The target is a DUF3558 domain-containing protein from Streptomyces yunnanensis.

Target sequence: MRRGSRSAVIGAICICALAACSHGGDQASATVFNPSQLSQAMPSKLGAPHGWRGSEPVVYQGSEALKYCGYQELACSGVTAMGNSHYEAQNSEADSGPRLRFTLLAYDGDSNAKAGMKGVVASVHKQDAKSKALSIQSGADETDAYTTGDSSSAVMRVGTVVAYVAGVHVTKPADLQKFAKLQVERIKTAAGGKNPDA

Starting minibinder: MTKEEKKKIEKIAEKAFKRVRKSRKKNPRNRFIYYDFAIYRIQEKVKKALGFSEPFGEGKSEYLDYIYSLVMKKKKKE

Predicted complex (target, then binder):
Amino acid sequence: MRRGSRSAVIGAICICALAACSHGGDQASATVFNPSQLSQAMPSKLGAPHGWRGSEPVVYQGSEALKYCGYQELACSGVTAMGNSHYEAQNSEADSGPRLRFTLLAYDGDSNAKAGMKGVVASVHKQDAKSKALSIQSGADETDAYTTGDSSSAVMRVGTVVAYVAGVHVTKPADLQKFAKLQVERIKTAAGGKNPDA
Amino acid sequence: MTKEEKKKIEKIAEKAFKRVRKSRKKNPRNRFIYYDFAIYRIQEKVKKALGFSEPFGEGKSEYLDYIYSLVMKKKKKE
């Protein structure tokens, strides 16, 4: 049956899609994070999943953010704030069980964040040599996930924020993906002006 | 920061570096990630040893600076 009457419906849908483009998208305007928003985006003690305990997040701003970004050998051009936090499995000795470290870099705009993503990826791959790529679904705008030895890591960009999620004794890709998604969702929630722990 | 405080920090850091060396014997490719975690652990142990309850970045930046300097020096030598 070559009845093309169904083709006319497709044409009307295109007109409706044009009207949707007028909606102000968070991705198009790229929210620049202040230190308070970055603090909310950090994985928190309260936000730790069942079976995990978290540390109190720390956020640096201005010259301190640049200094500690440099000390960690990250990509620091355009960084205005930096955060660190930590999760570890409740049932393990501090240095022998699964543990995660979270580092967030807030950039002053899209251009520096995109360059920052590339720079952080280059730095961690240079230092953790012979990494193997992992495929995870993080929900970020860009994702670079990999494994080395007993560890796995993800570098991600969500708008003007770059996140580094590193797991020692985190060997299953699904576990890395869980915490990568957690981090991405917190960034998106904070970008929307909402508290991820509410 | 006193001479005594520096010695305590150095002792704590050296214990953390021994653990990094043990871990790297098993996984020699893991350089960045093991030293990144060492920074966190040294900070926590130094806070406990010196009786600090606050994050280092709030008026205690000289302690954090020293911790990073020790880790960076050790990391570059390895």
């Amino acid at each position: 049956m070559r009845r093309g009457s169904r083709s006319a419906v497709i044409g009307a849908i295109c007109i409706c899609a044009l009207a949707a483009c007028s909606h102000g998208g968070d991705q198009a305007s790229a929210t620049v994070f202040n230190p308070s928003q970055l603090s909310q985006a950090m994985p928190s003690k309260l936000g730790a999943p069942h079976g995990w305990r978290g540390s109190e997040p720390v956020v640096y701003q201005g010259s301190e953010a640049l200094k500690y970004c440099g000390y960690q050998e990250l990509a620091c051009s355009g960084v205005t704030a930096m955060g660190n936090s930590h999760y570890e499995a409740q049932n393990s000795e501090a240095d022998s069980g699964p543990r995660l470290r979270f580092t967030l870099l807030a950039y002053d705009g899209d251009s520096n964040a995109k360059a920052g993503m590339k720079g952080v990826v280059a730095s961690v791959h240079k230092q953790d040599a012979k990494s193997k790529a992992l495929s995870i679904q993080s929900g970020a705008d860009e994702t670079d996930a990999y494994t080395t030895g007993d560890s796995s890591s993800a570098v991600m960009r969500v708008g003007t924020v770059v996140a580094y999620v590193a797991g020692v004794h985190v060997t299953k890709p699904a576990d890395l993906q869980k915490f990568a998604k957690l981090q991405v969702e917190r960034i998106k929630t904070a970008a929307g002006g909402k508290n991820p722990d509410a | 920061m006193t001479k005594e405080e520096k010695k305590k920090i150095e002792k704590i850091a050296e214990k953390a570096f021994k653990r990094v060396r043990k871990s790297r014997k098993k996984n020699p490719r893991n350089r960045f990630i093991y030293y990144d975690f060492a920074i966190y652990r040294i900070q926590e142990k130094v806070k406990k040893a010196l009786g600090f309850s606050e994050p280092f970045g709030e008026g205690k930046s000289e302690y954090l600076d020293y911790i990073y300097s020790l880790v960076m020096k050790k990391k570059k030598k390895e």

Every structure and binding outcome described here is computed rather than measured.

## Round 1: Positions 27, 33 and 64

With N27R+I33N+L64I, the design is predicted to bind far worse and is dropped. Ile33, in the binder's second helix, rests against Ala166 and Val168 on a target strand, while polar Asn33 only grazes the surface. In the preceding loop, Arg27 loses Asn27's hydrogen bonds to target Asp150. Ile64, in the third helix, keeps leucine's partners, so the first two mutations are the likelier culprits.

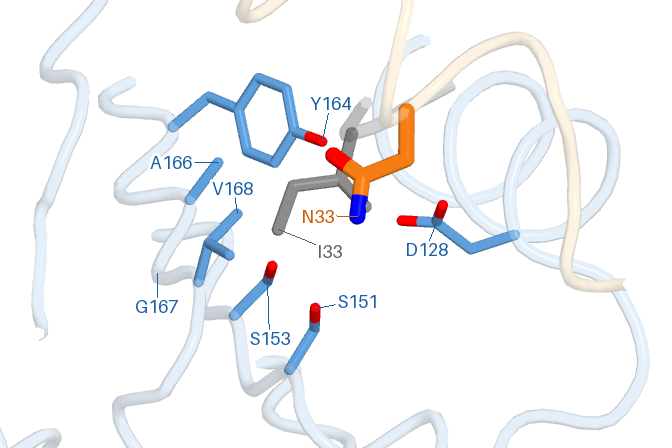
I33N beside target Asp128, Ala166 and Val168, with the old side chain in gray, the new one in orange and target residues in blue. These views use one predicted model apiece and draw its polar contacts as dashes; the description keeps to bonds found in a majority of the models.

## Round 2: Positions 36 and 69

D36Q+S69E is expected to make a stronger binder, and this design becomes the parent. In the second helix, Asp36 had a salt bridge to target Arg101 and a hydrogen bond to Gln72; neutral Gln36 hydrogen-bonds to Arg101 instead. In the third helix, Glu69 reaches target Tyr71, whereas the short serine had no lasting partner. The added contact may help, but the two effects cannot be separated.

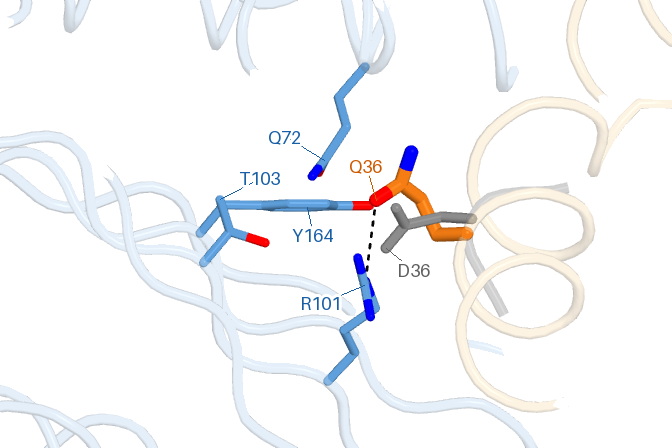
D36Q near target Gln72 and Arg101.

## Round 3: Positions 32, 34 and 37

F32E+Y34N+F37Q gives a much weaker predicted binder. Three aromatic rings leave the second helix at once. Glu32 gives up packing against target Leu74, Val124 and Tyr164 and sits near the like-charged Glu73. Asn34 loses touch with the target, and Gln37 covers only part of the strand surface that Phe37 occupied. A new hydrogen bond to target His86 apparently cannot repay so much lost packing.

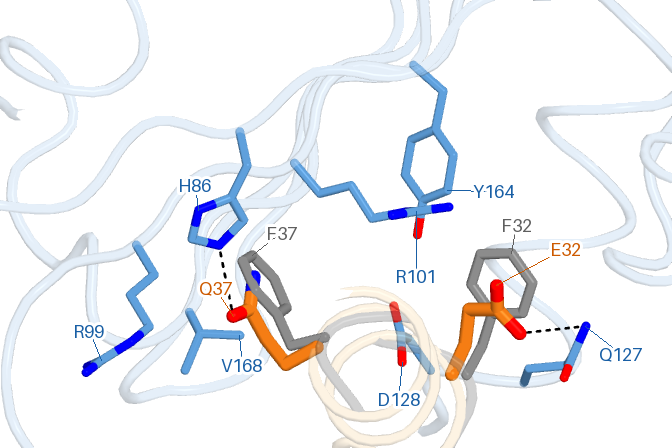
F37Q and F32E among target His86, Arg99, Gln127 and Tyr164.

## Round 4: Positions 32 and 33

The F32S+I33T design is predicted to bind far worse than the parent. Both small hydroxyl side chains find hydrogen bonds, Ser32 to target Tyr164 and Thr33 to Asp128, but packing against Leu74, Val124 and Ala166 disappears. Burying nonpolar surface probably matters more here than adding polar bonds, which must compete with water.

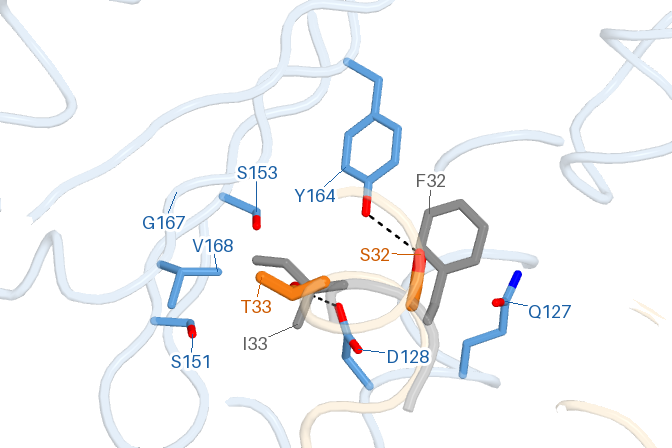
I33T and F32S near target Asp128, Tyr164 and Val168.

## Round 5: Positions 29, 30 and 55

Predicted binding weakens with R29Y+N30F+P55L, all in binder loops. Phe30 lies against the target but cannot reproduce Asn30's hydrogen bonds to Thr148 and Asp150. Tyr29 preserves the backbone bond to target Ala129. Leu55 loses proline's contact with target Val58, although binder Phe56 moves in there. Any of the three could contribute.

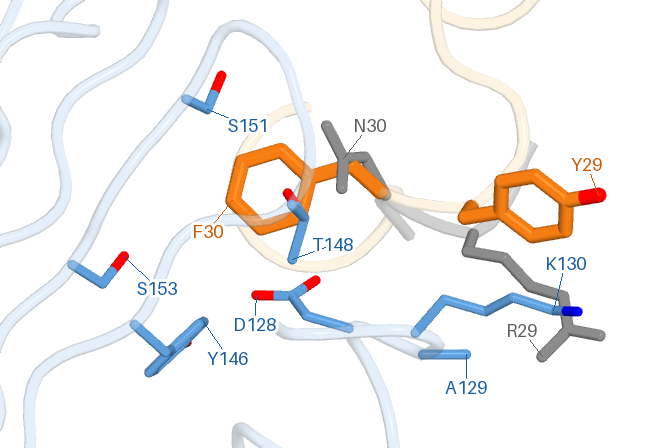
N30F and R29Y near target Ala129, Lys130 and Thr148.

## Round 6: Positions 28 and 33

P28K+I33T is expected to be a far weaker binder. Loop position 28 has no stable target contact as either proline or lysine. Thr33 again hydrogen-bonds to target Asp128, this time losing both Ala166 and Val168, and binder Asn30 loses its bonds to Thr148. Suspicion falls on position 33, though removing a proline could also loosen the loop.

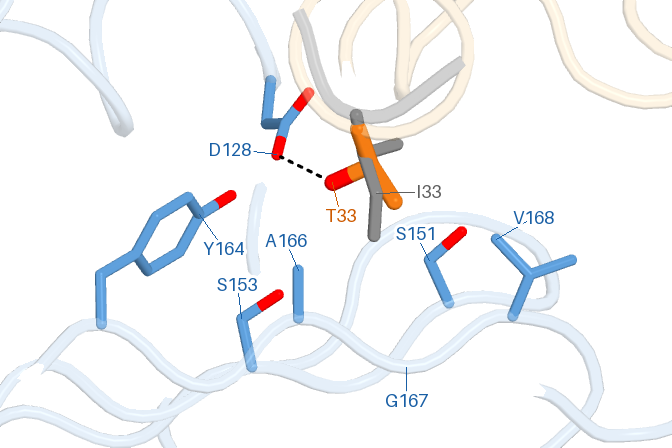
I33T beside target Asp128, Ser151, Ala166 and Val168.

## Round 7: Positions 27, 43 and 58

Combining N27R+Q43M+E58N makes predicted binding much worse. Arg27 gains a salt bridge to target Asp150, yet nearby binder residues Arg31 and Ile33 lose their backbone hydrogen bonds to Asp128. Position 43 in the second helix still only brushes target Tyr60, and loop position 58 stays clear. The long arginine may unsettle how the neighboring residues sit.

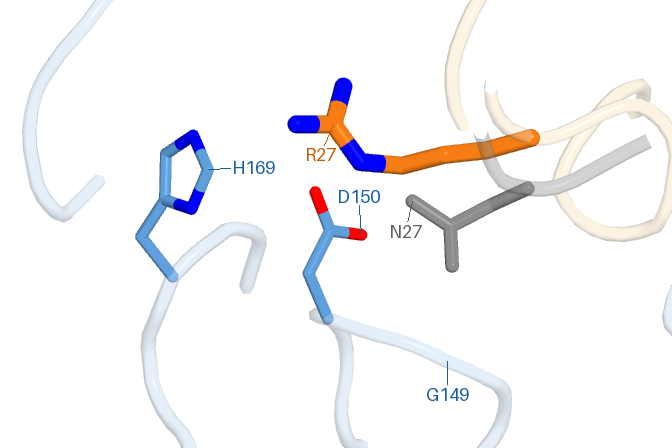
N27R near target Gly149, Asp150 and His169.

## Round 8: Positions 58, 64 and 65

The parent is predicted to bind far better than its E58Y+L64F+D65N variant. Tyr58 and Phe64 add contacts with target Val59 and Val58, respectively. However, neutral Asn65 in the third helix forfeits aspartate's salt bridge to target Lys67, and binder Tyr68 and Met72 each lose a contact. The missing charge or the bulkier rings may be responsible.

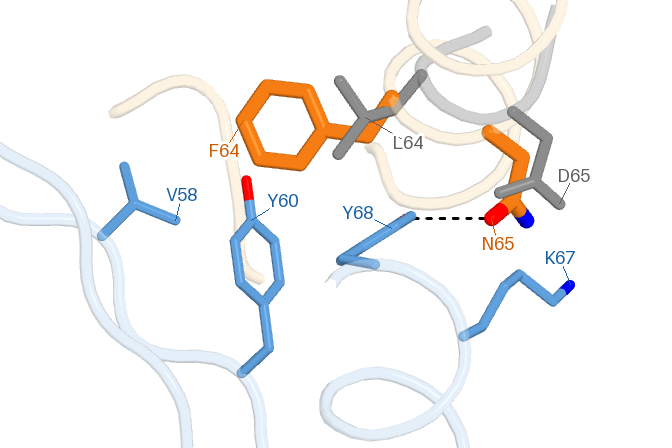
D65N and L64F beside target Val58, Tyr60, Lys67 and Tyr68.

## Round 9: Positions 30 and 68

N30D+Y68E yields a much weaker binder in the prediction. Asp30 still hydrogen-bonds to target Thr148 but puts a negative charge near Asp150. In the third helix, Glu68 keeps most of the old partners, including target Tyr68 and Tyr71, but offers them no aromatic ring. Charge repulsion and poorer packing are both plausible costs.

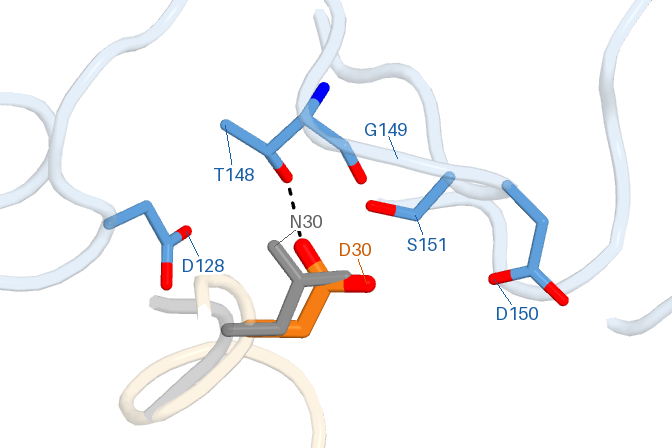
N30D among target Thr148, Asp150 and Ser151.

## Round 10: Positions 41, 43 and 54

With R41K+Q43A+E54A, binding is expected to be weaker. Arg41, in the second helix, forms salt bridges with target Glu88 and Asp95. Lys41 carries the same charge but holds neither, perhaps because it lacks arginine's reach and broad hydrogen-bonding head. The two alanines replace residues that had little or no target contact.

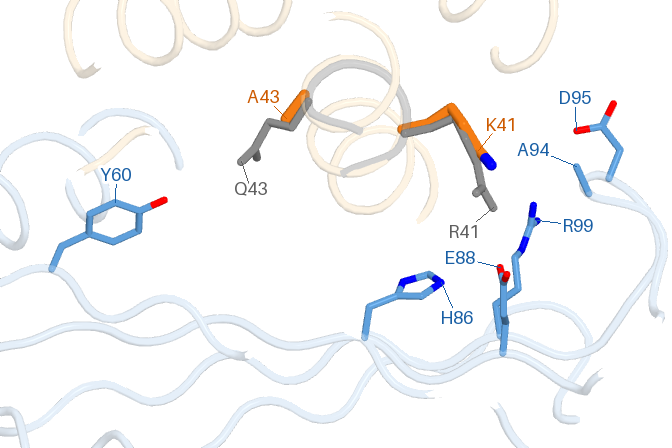
R41K and Q43A, with target Tyr60, Glu88 and Asp95.

## Round 11: Positions 29 and 62

R29E+E62D leaves predicted binding about the same, so the parent stays. Glu29 removes a positive charge near target Lys130, keeps the backbone bond to Ala129 and now touches Thr148. Position 62, in the third helix, makes no steady contact either way. Relieving that apparent repulsion brings no evident benefit in this pairing.

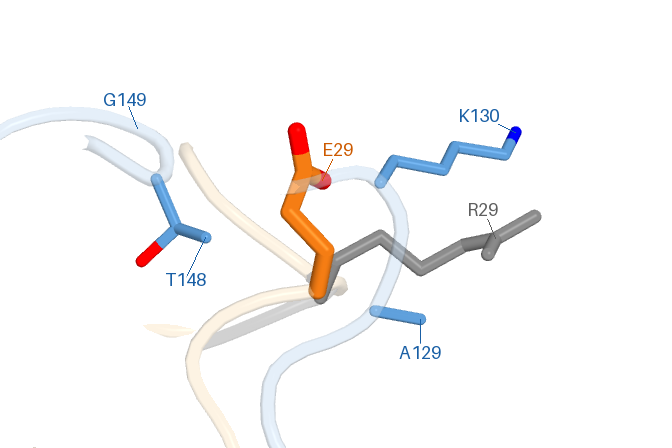
R29E near target Ala129, Lys130 and Thr148.

## Round 12: Positions 29, 30 and 32

The R29A+N30E+F32L design is predicted to bind about as well as the parent and is not kept. Ala29 touches target Asp128, Glu30 bonds to the backbone of Asp150 despite their like charges, and Leu32 retains nonpolar contact with Val124. Several bonds to target Gln127 and Asp128 vanish, but binder Lys25 gains a salt bridge to Asp150, and Asn27 bonds to Asp128 and Thr148. This rearrangement may offset the losses.

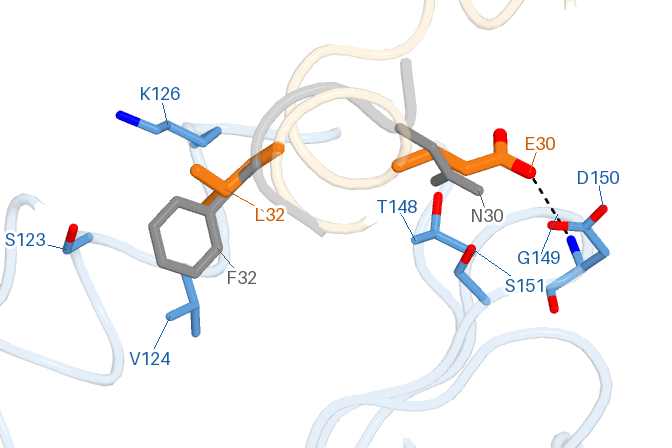
N30E and F32L near target Val124, Lys126, Thr148 and Asp150.

## Round 13: Positions 33, 43 and 58

I33H+Q43Y+E58Y is expected to bind far worse. His33 hydrogen-bonds to target Asp128 but loses Ser151 and Ala166. The two tyrosines find new contacts around target Val58 and Val59, while the whole binder shifts and Arg29 leaves Ala129 and Lys130. A polar ring may fit poorly in isoleucine's place, though the tyrosines could also drive the movement.

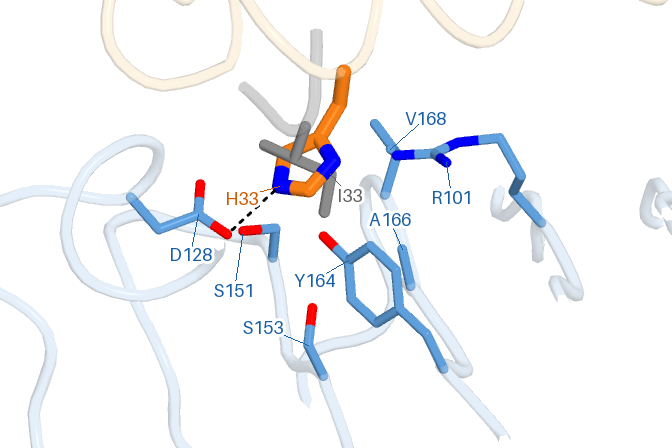
I33H among target Asp128, Ser151, Ala166 and Val168.

## Round 14: Positions 28, 29 and 64

P28K+R29E+L64N is predicted to bind better, and all three mutations carry forward. Leu64 simply packed against target Tyr60 and Tyr68; Asn64 hydrogen-bonds to both, using the polar side of tyrosine's chemistry. Glu29 leaves target Ala129 and Lys130 for the backbone of Gly149, and Lys28 has no steady partner. Since R29E appeared without benefit in round 11, Asn64 is an appealing explanation, but it is not tested alone.

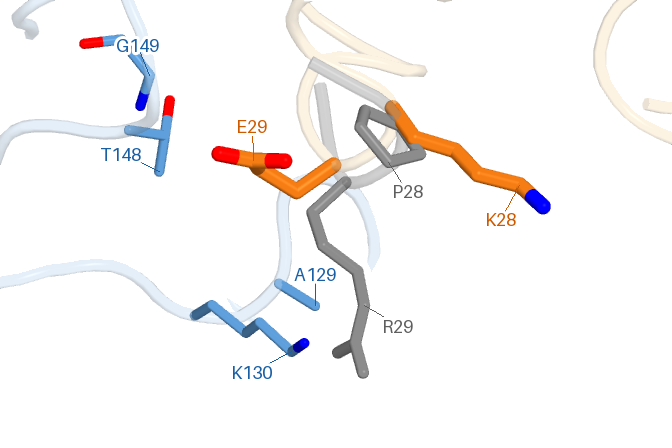
R29E and P28K near target Ala129, Lys130 and Gly149.

## Round 15: Positions 29 and 37

Against the new parent, E29L+F37H is a weaker predicted binder. Leu29 trades the hydrogen bond to target Gly149 for packing on Asp150. His37 keeps much of phenylalanine's footprint and bonds to the backbone of target Ala166, but loses His86. The smaller, more polar ring may suit this surface less well, although several bonds around the binder's loop also disappear.

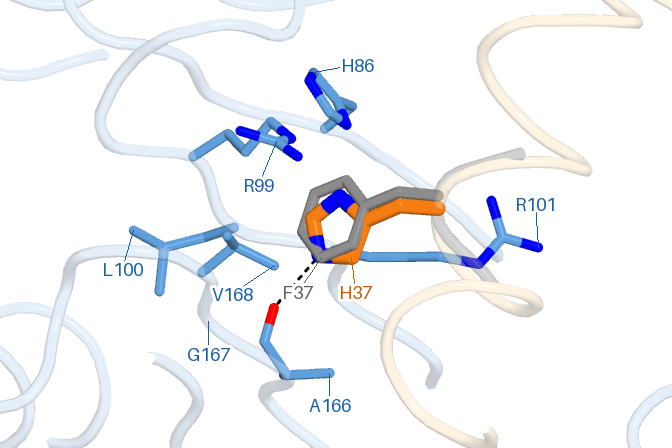
F37H among target His86, Arg99, Arg101 and Ala166.

## Round 16: Positions 31 and 34

R31K+Y34M makes little difference to predicted binding, and the parent is retained. At the start of the second helix, Lys31 loses the backbone bond to target Asp128, while binder Asn30 picks up a bond to that residue. Met34 cannot make tyrosine's hydrogen bond to target Asp150 but still packs against Val168, suggesting that nonpolar contact can suffice here.

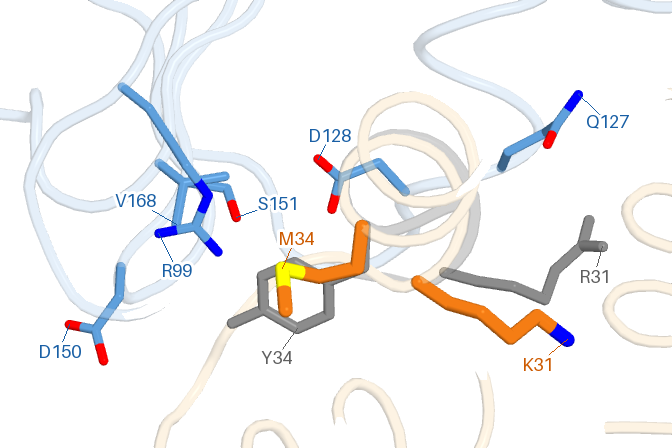
Y34M and R31K near target Asp128, Asp150 and Val168.

## Round 17: Positions 31, 58 and 69

R31L+E58R+E69Y is expected to bind much like the parent and is set aside. Leu31 keeps the bond to target Asp128, which comes from the backbone and needs no particular side chain. Arg58 makes no stable contact. Tyr69 loses glutamate's hydrogen bond and packing with target Tyr71, so those contacts appear dispensable in this combination.

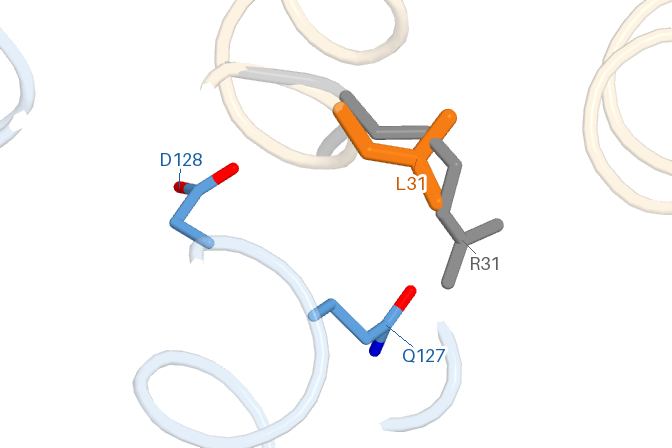
R31L beside target Gln127 and Asp128.

## What the target wants

The best design comes from round 14 and carries P28K+R29E+D36Q+L64N+S69E. It has a confidently modelled interface and is predicted to bind far better than the start.

Final minibinder: MTKEEKKKIEKIAEKAFKRVRKSRKKNKENRFIYYQFAIYRIQEKVKKALGFSEPFGEGKSEYNDYIYELVMKKKKKE

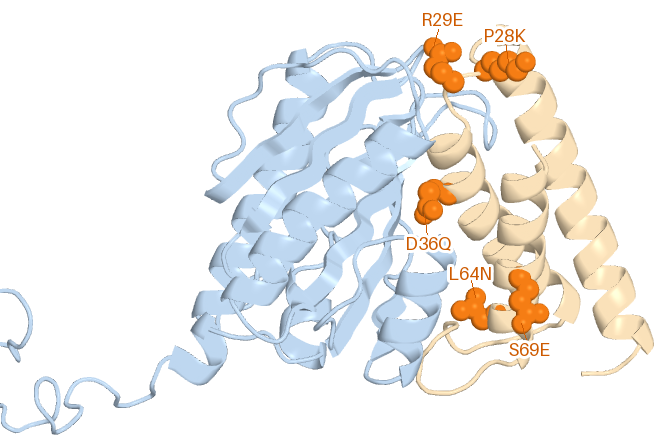
The final complex, with the target in pale blue, the binder in pale orange and side chains that differ from the start as orange spheres.

Because the mutations come in groups, preferences at single positions are inferences. Above all, the predictions favor a nonpolar face on the binder's second helix: Ile33 against target Ala166 and Val168, Phe37 across His86 and Arg99 through Arg101, and Phe32 against Val124. Leucine at 32 and methionine at 34 are tolerated in the combinations tried, whereas every design with a polar replacement at 32, 33 or 37 is predicted to bind worse.

Around that core, the predictions favor Asn27 and Asn30 by the target's Thr148 to Ser151 stretch, Gln36 at Arg101, and Arg41 bridging Glu88 and Asp95. On the binder's third helix, they favor Asn64 bonding to two target tyrosines, a negative Asp65 facing Lys67, and an aromatic Tyr68. Binder positions 29, 31 and 69 look more forgiving.

The changes to avoid are arginine at 27, lysine at 41, aspartate or phenylalanine at 30, and especially giving up the core's nonpolar packing for an extra hydrogen bond.